Minibinder designs against the Bacillus transcriptional regulator ImmR

The starting design is a 93-residue minibinder with five strands and a C-terminal helix.

Starting binder: MTKVLFYMFDKKDNEFLVELKTPEGEIVFIKAKFKETEDGEILLRTRVQHVKKLPGGGFEYRTVDNSMFLDTNEEAQKVAKLFINLVVDELNN

Target, ImmR: MTILGQRIKLSRKKRGLTQDALALKIKEKMDTETKVTKTTISNYETGYSSPSNETLVIISDVLDVSVDYLLGRSDDPELNAVQFTELRKEFNELIDMLEKMPKEKQDMLLDMMKAAVGHNKK

The two are predicted to dock like this:
């Protein structure tokens, strides 16, 4: 998946839209009878195809995000403190759970995290 | 500090969707999804994608996929959230 496709998907999910619903909203704003379907949105999100400039502007308007954000030129901050607070909610309970897990599960989870971060990037 | 640009649990799909920005300026996307197998176990699948912005305006991608079996949906949801928190904390180092 591309950064554009990832950001379209995340922005769509933030607005509570299905791919069908997003496709319909885009079609309603187009000046032409260009077909926009669930498959069209899926192809954009996976990076199989890219929207035209005109379609991209419409997507940005429907999803209430900047074109620069979608293209990776800006990382336009959301309400980061609120989202971080939600991520950290009940963190002490999660750490307690980790400590009580069987050793094998502890080791697997920590190995998954280490692989995901990767030391070669630092 | 690693910034959380997006964080959501999609209850319909049993998946967490996360976007991070590292102190180095890289973008990291995390998907953590769990589903019951035919044997009644829960399979948690993780995908972590690092995006490095190149000086010429392109992007370099690195993706790490993993999975583990868990006993219940409740455990899997907590483990998925814990995994995300551990990744965030490690990226801060």

The binder's first three strands face the target's N-terminal helix around Arg7, Leu10 and Lys13. Its helix and last two strands meet a largely hydrophobic stretch of the target, from Leu87 to Val117. All structures and binding outcomes here are computational estimates, and none has been measured.

Design 1. Under E19F+I27M+K53L, predicted affinity goes down. The binder's Glu19 gives up a salt bridge to target Arg7 and a hydrogen bond to Tyr69, neither possible for phenylalanine. The pose shifts: Phe19 and Met27 land on target Val57, and position 53 loses its hydrogen bond to the Gly72 backbone. Lost polar anchors may be responsible. The start remains the running best.

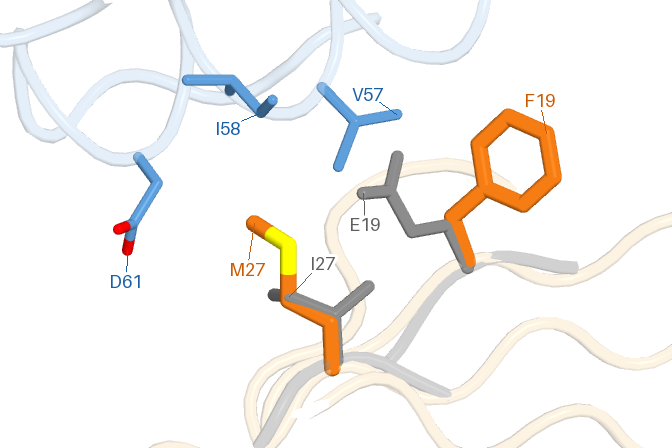
E19F and I27M near target Val57, Ile58 and Asp61, with the old binder overlaid on the new pose (old side chains gray, new orange, target blue). In every panel, a dashed line is a polar contact in that particular model; a bond that most other predictions lack is treated as absent in the text.

Design 2. The predicted effect of F34Y on binding is a reduction. Neither ring keeps steady contact with the target. Contacts rearrange elsewhere, around binder Tyr7 and Lys81, but do not clearly explain the result. The mutation is dropped.

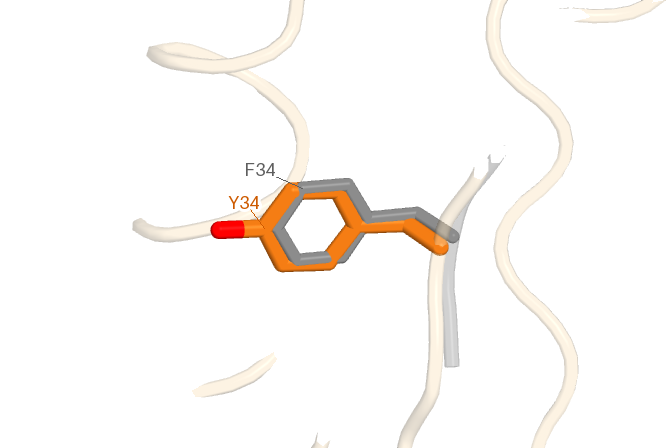
F34Y, with no target residue close enough to draw.

Design 3. For K31E+A32I+F83Y, computed affinity improves on the running best. Binder Lys31 sat beside the like charge of target Lys9, and Glu31 turns that repulsion into a salt bridge. Ile32 makes no steady target contact, while Tyr83 keeps target Leu109, Met112 and Met113 but loses Ala116. The charge reversal is a plausible cause, though it is not isolated. All three mutations carry forward.

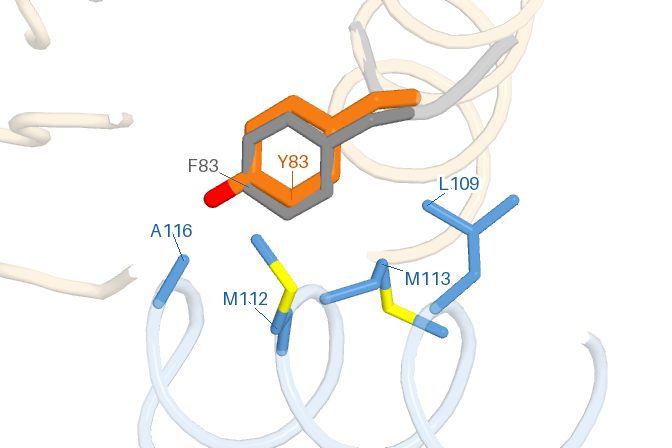
F83Y beside target Leu109, Met112, Met113 and Ala116.

Design 4. Think of E24R+Y61L+N85Y as a large downgrade to predicted binding. Binder position 24 stays off the interface. Leu61 touches target Met1 and Thr2 but lacks the tyrosine's hydrogen bond to the Ile3 backbone. Tyr85 rests against target Arg88 and Phe91, and Arg88 loses its bonds to binder positions 85 and 89. Either site could account for the drop, and the set is discarded.

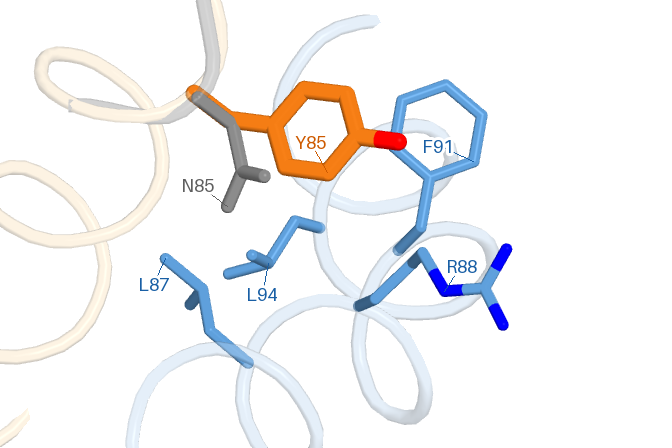
N85Y among target Leu87, Arg88, Phe91 and Leu94.

Design 5. Under L17I+E24Q+L91M, modelled affinity falls. The binder's Ile17 keeps target Leu10 and Lys13 but no longer reaches Lys9. Gln24 has no steady partner, and Met91 meets target Val117 as leucine did. These small differences offer no clear explanation. Design 3 stays the running best.

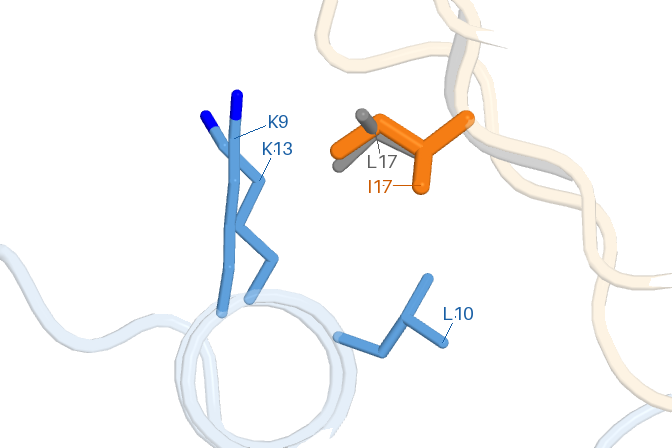
L17I beside target Lys9, Leu10 and Lys13.

Design 6. The effect of N85L on binding is a predicted improvement. Binder Asn85 hydrogen-bonded to target Arg88 and touched Phe91. Leucine forgoes that bond and nestles among Phe84, Leu87, Arg88 and Phe91. Filling this mostly greasy site with an aliphatic side chain appears to be worth more than the polar bond. This becomes the running best.

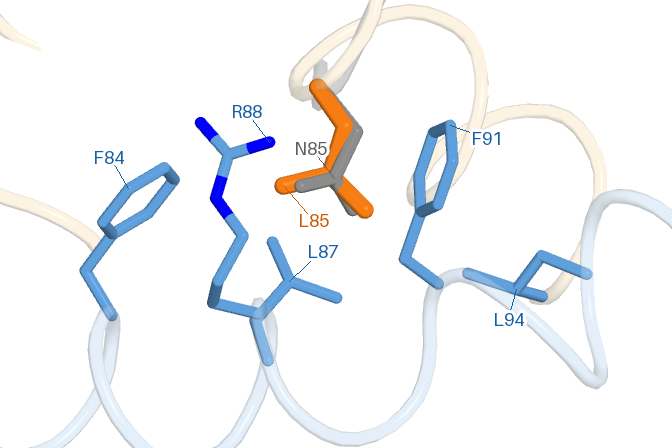
N85L among target Phe84, Leu87, Arg88, Phe91 and Leu94.

Design 7. With L5F+L70V, predicted affinity rises above the running best. Binder Leu5 touched only target Asp75. Phe5 spreads across Asp75, Asp76 and Pro77, and its backbone hydrogen-bonds to those of Asn80 and Ala81. Binder Tyr7 also gains a backbone bond to Asn80, while the shorter Val70 only grazes target Lys105. Closer pairing of the first strand with this target loop may explain the gain, although the mutations are not separated. Both carry forward.

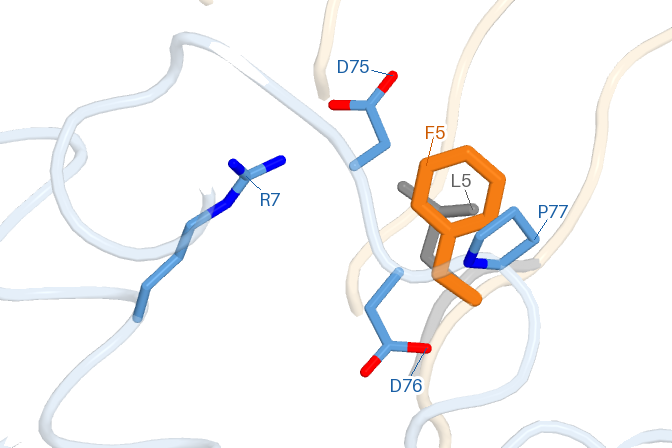
L5F near target Arg7, Asp75, Asp76 and Pro77.

Design 8. F6W+E75Q amounts to a large downgrade in computed binding. Binder Phe6 lay among target Leu10, Leu79 and Asn80. The bulkier tryptophan keeps Leu10, reaches Lys14 and hydrogen-bonds to Tyr69, but leaves the other two, and binder Tyr7 loses a backbone bond to Asn80. Neutral Gln75 forfeits the salt bridge to target Lys105. Either loss could matter, and neither mutation is kept.

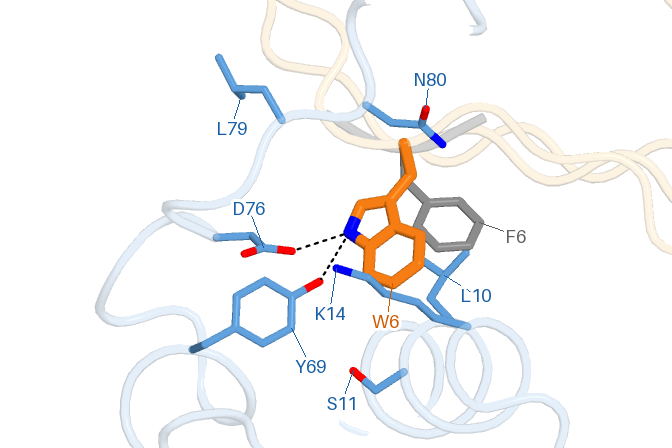
F6W near target Leu10, Lys14, Tyr69, Leu79 and Asn80.

Design 9. Under I27E+N66R, affinity is expected to go down. Binder Ile27 only brushed the target. Glu27 gains a salt bridge to target Arg7 but also sits near the negative Asp75, which may cancel the benefit. Arg66 lies against target Met112 as asparagine did, adding a charge with no partner there. The running best is unchanged.

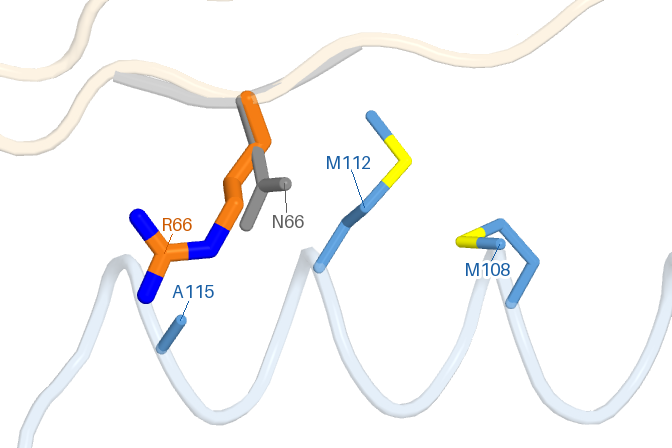
N66R near target Met108, Met112 and Ala115.

Design 10. The predicted effect of R62N is neutral. Binder Arg62 skimmed the target's C-terminal end, whereas asparagine touches and hydrogen-bonds to His119. This peripheral bond seems to add little, and Arg62 stays.

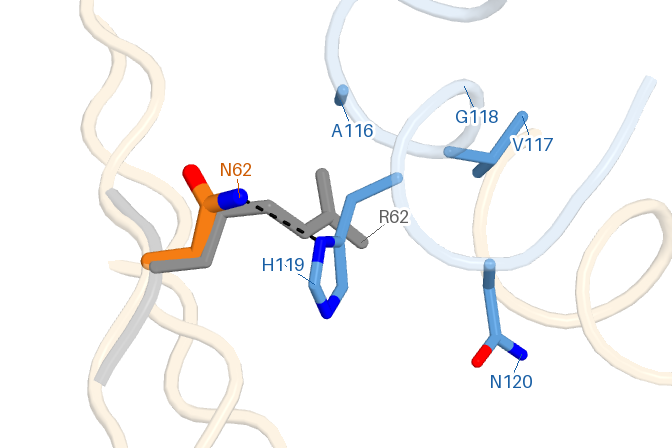
R62N beside target Ala116, Val117, Gly118, His119 and Asn120.

Design 11. For L82M, modelled affinity shows no real departure from the running best. The binder's methionine keeps target Leu94, Ile95 and Leu109 and loses Leu98. This hydrophobic patch apparently accepts either nonpolar side chain. Leu82 is retained.

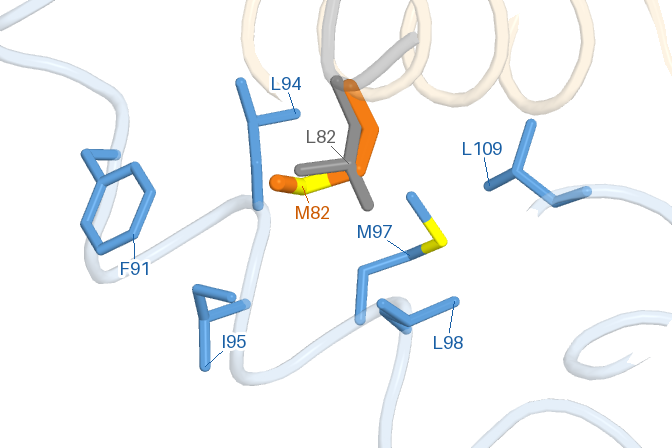
L82M among target Phe91, Leu94, Ile95, Met97, Leu98 and Leu109.

Design 12. Think of E19D+K81Q as a steep predicted downgrade. Binder Asp19 keeps the charge but, one carbon shorter, loses target Arg7 and Tyr69. Gln81 still touches target Leu87 and Leu94 but gives up the salt bridge to Glu90. As in design 1, losing Glu19's polar bonds accompanies a decline, though again alongside other changes. Both mutations are dropped.

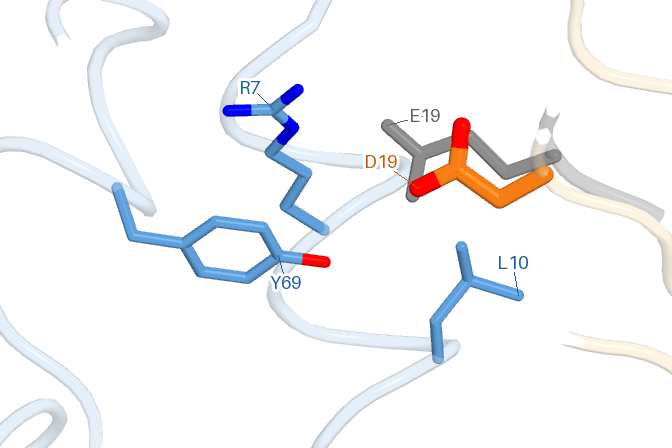
E19D near target Arg7, Leu10 and Tyr69.

Design 13. Under F6V+Y7H, predicted affinity goes down sharply. The binder's small Val6 scarcely reaches target Leu10 and Asn80 and loses Leu79. His7 keeps target Phe84 and Leu87, but Tyr7's contact with Gln83 and its backbone bonds to Asn80 disappear. As in design 8, the first strand seems to loosen its hold on the loop. The pair is discarded.

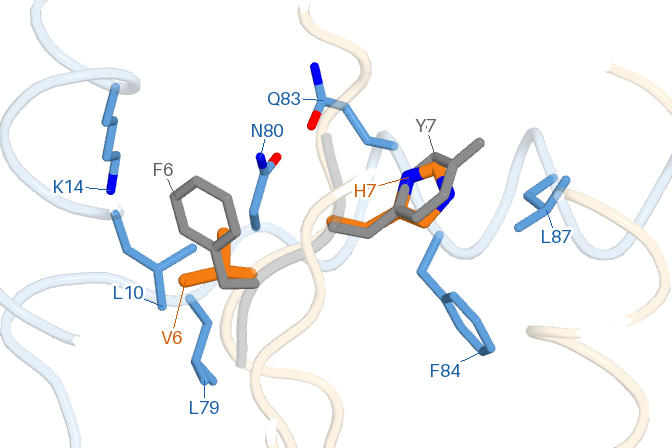
F6V and Y7H near target Leu10, Leu79, Asn80, Gln83, Phe84 and Leu87.

Design 14. The computed effect of Q49L on binding is neutral. Binder Gln49 hydrogen-bonded to target Gln6 and the Met1 backbone, while leucine lies against Met1 and Thr2. Nonpolar contact appears to offset the lost bonds. Gln49 stays.

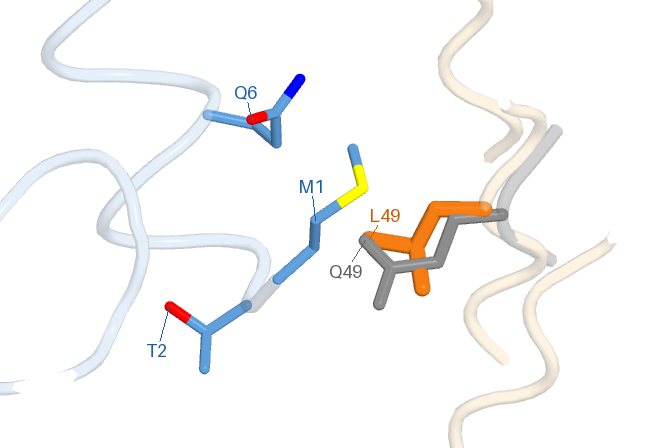
Q49L beside target Met1, Thr2 and Gln6.

Design 15. With L17I alone, predicted affinity stays level with the running best. The binder's isoleucine again keeps target Leu10 and Lys13 and loses Lys9. The decline in design 5 may therefore stem from E24Q, L91M or the combination, although the background now differs. Leu17 is retained.

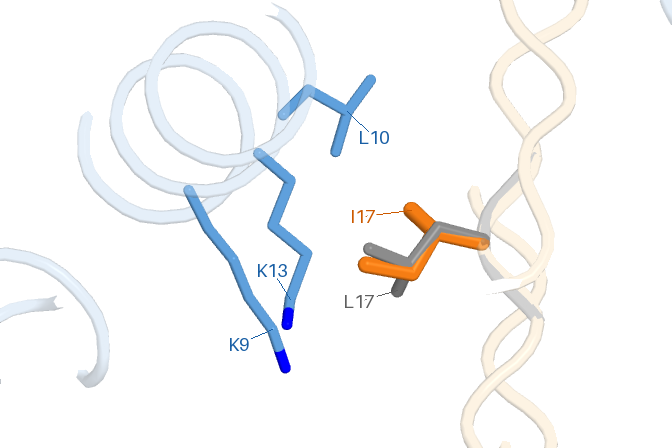
L17I next to target Lys9, Leu10 and Lys13.

Design 16. L85N is a downgrade to modelled binding. Binder Asn85 regains its hydrogen bond to target Arg88 and still touches Leu87 and Phe91, but loses Phe84. The reversal agrees with design 6 and suggests that leucine's nonpolar fit is the better trade. Leu85 stays.

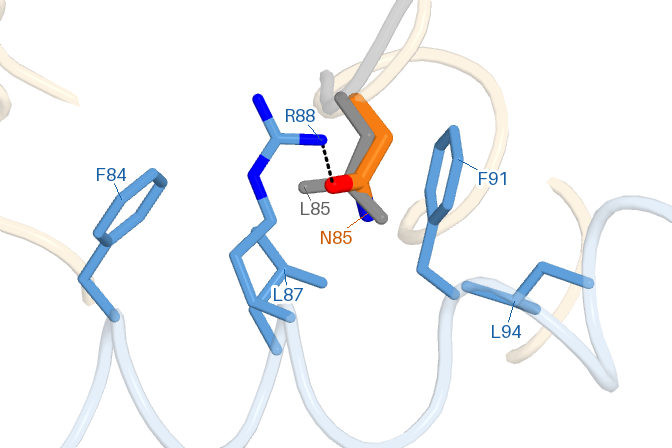
L85N among target Phe84, Leu87, Arg88, Phe91 and Leu94.

The overall best is design 7, carrying L5F+K31E+A32I+L70V+F83Y+N85L. Its modelled interface is confident, and it is predicted to bind far better than the start.

Final binder: MTKVFFYMFDKKDNEFLVELKTPEGEIVFIEIKFKETEDGEILLRTRVQHVKKLPGGGFEYRTVDNSMFVDTNEEAQKVAKLYILLVVDELNN

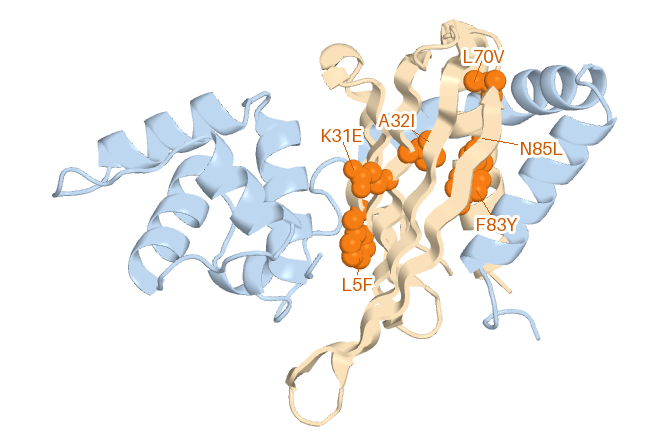
The final complex, with the target pale blue, the binder pale orange and side chains that differ from the start as orange spheres.

Against ImmR, the predictions favor a binder that combines nonpolar packing, backbone pairing and matched charges. The clearest preference is leucine over asparagine at binder position 85, facing target Phe84, Leu87 and Phe91. Binder Leu82 and Tyr83 continue that hydrophobic face toward target Leu94, Leu109 and Met113, with methionine tolerated at 82.

The other preferences rest mainly on grouped mutations and are less certain. The predictions favor the binder's aromatic Phe5, Phe6 and Tyr7 along target residues 75 to 87, with backbone bonds to Asn80 and Ala81. They also favor binder glutamates at 19, 31 and 75, opposite target Arg7, Lys9 and Lys105, and a lysine at 81 opposite target Glu90.

Binder positions 17, 49 and 62 tolerate the substitutions tried. The predictions argue against resizing binder Phe6, shortening or neutralizing salt-bridge partners, placing a charge beside a like charge, and the combination of leucine at 61 with tyrosine at 85 and arginine at 24.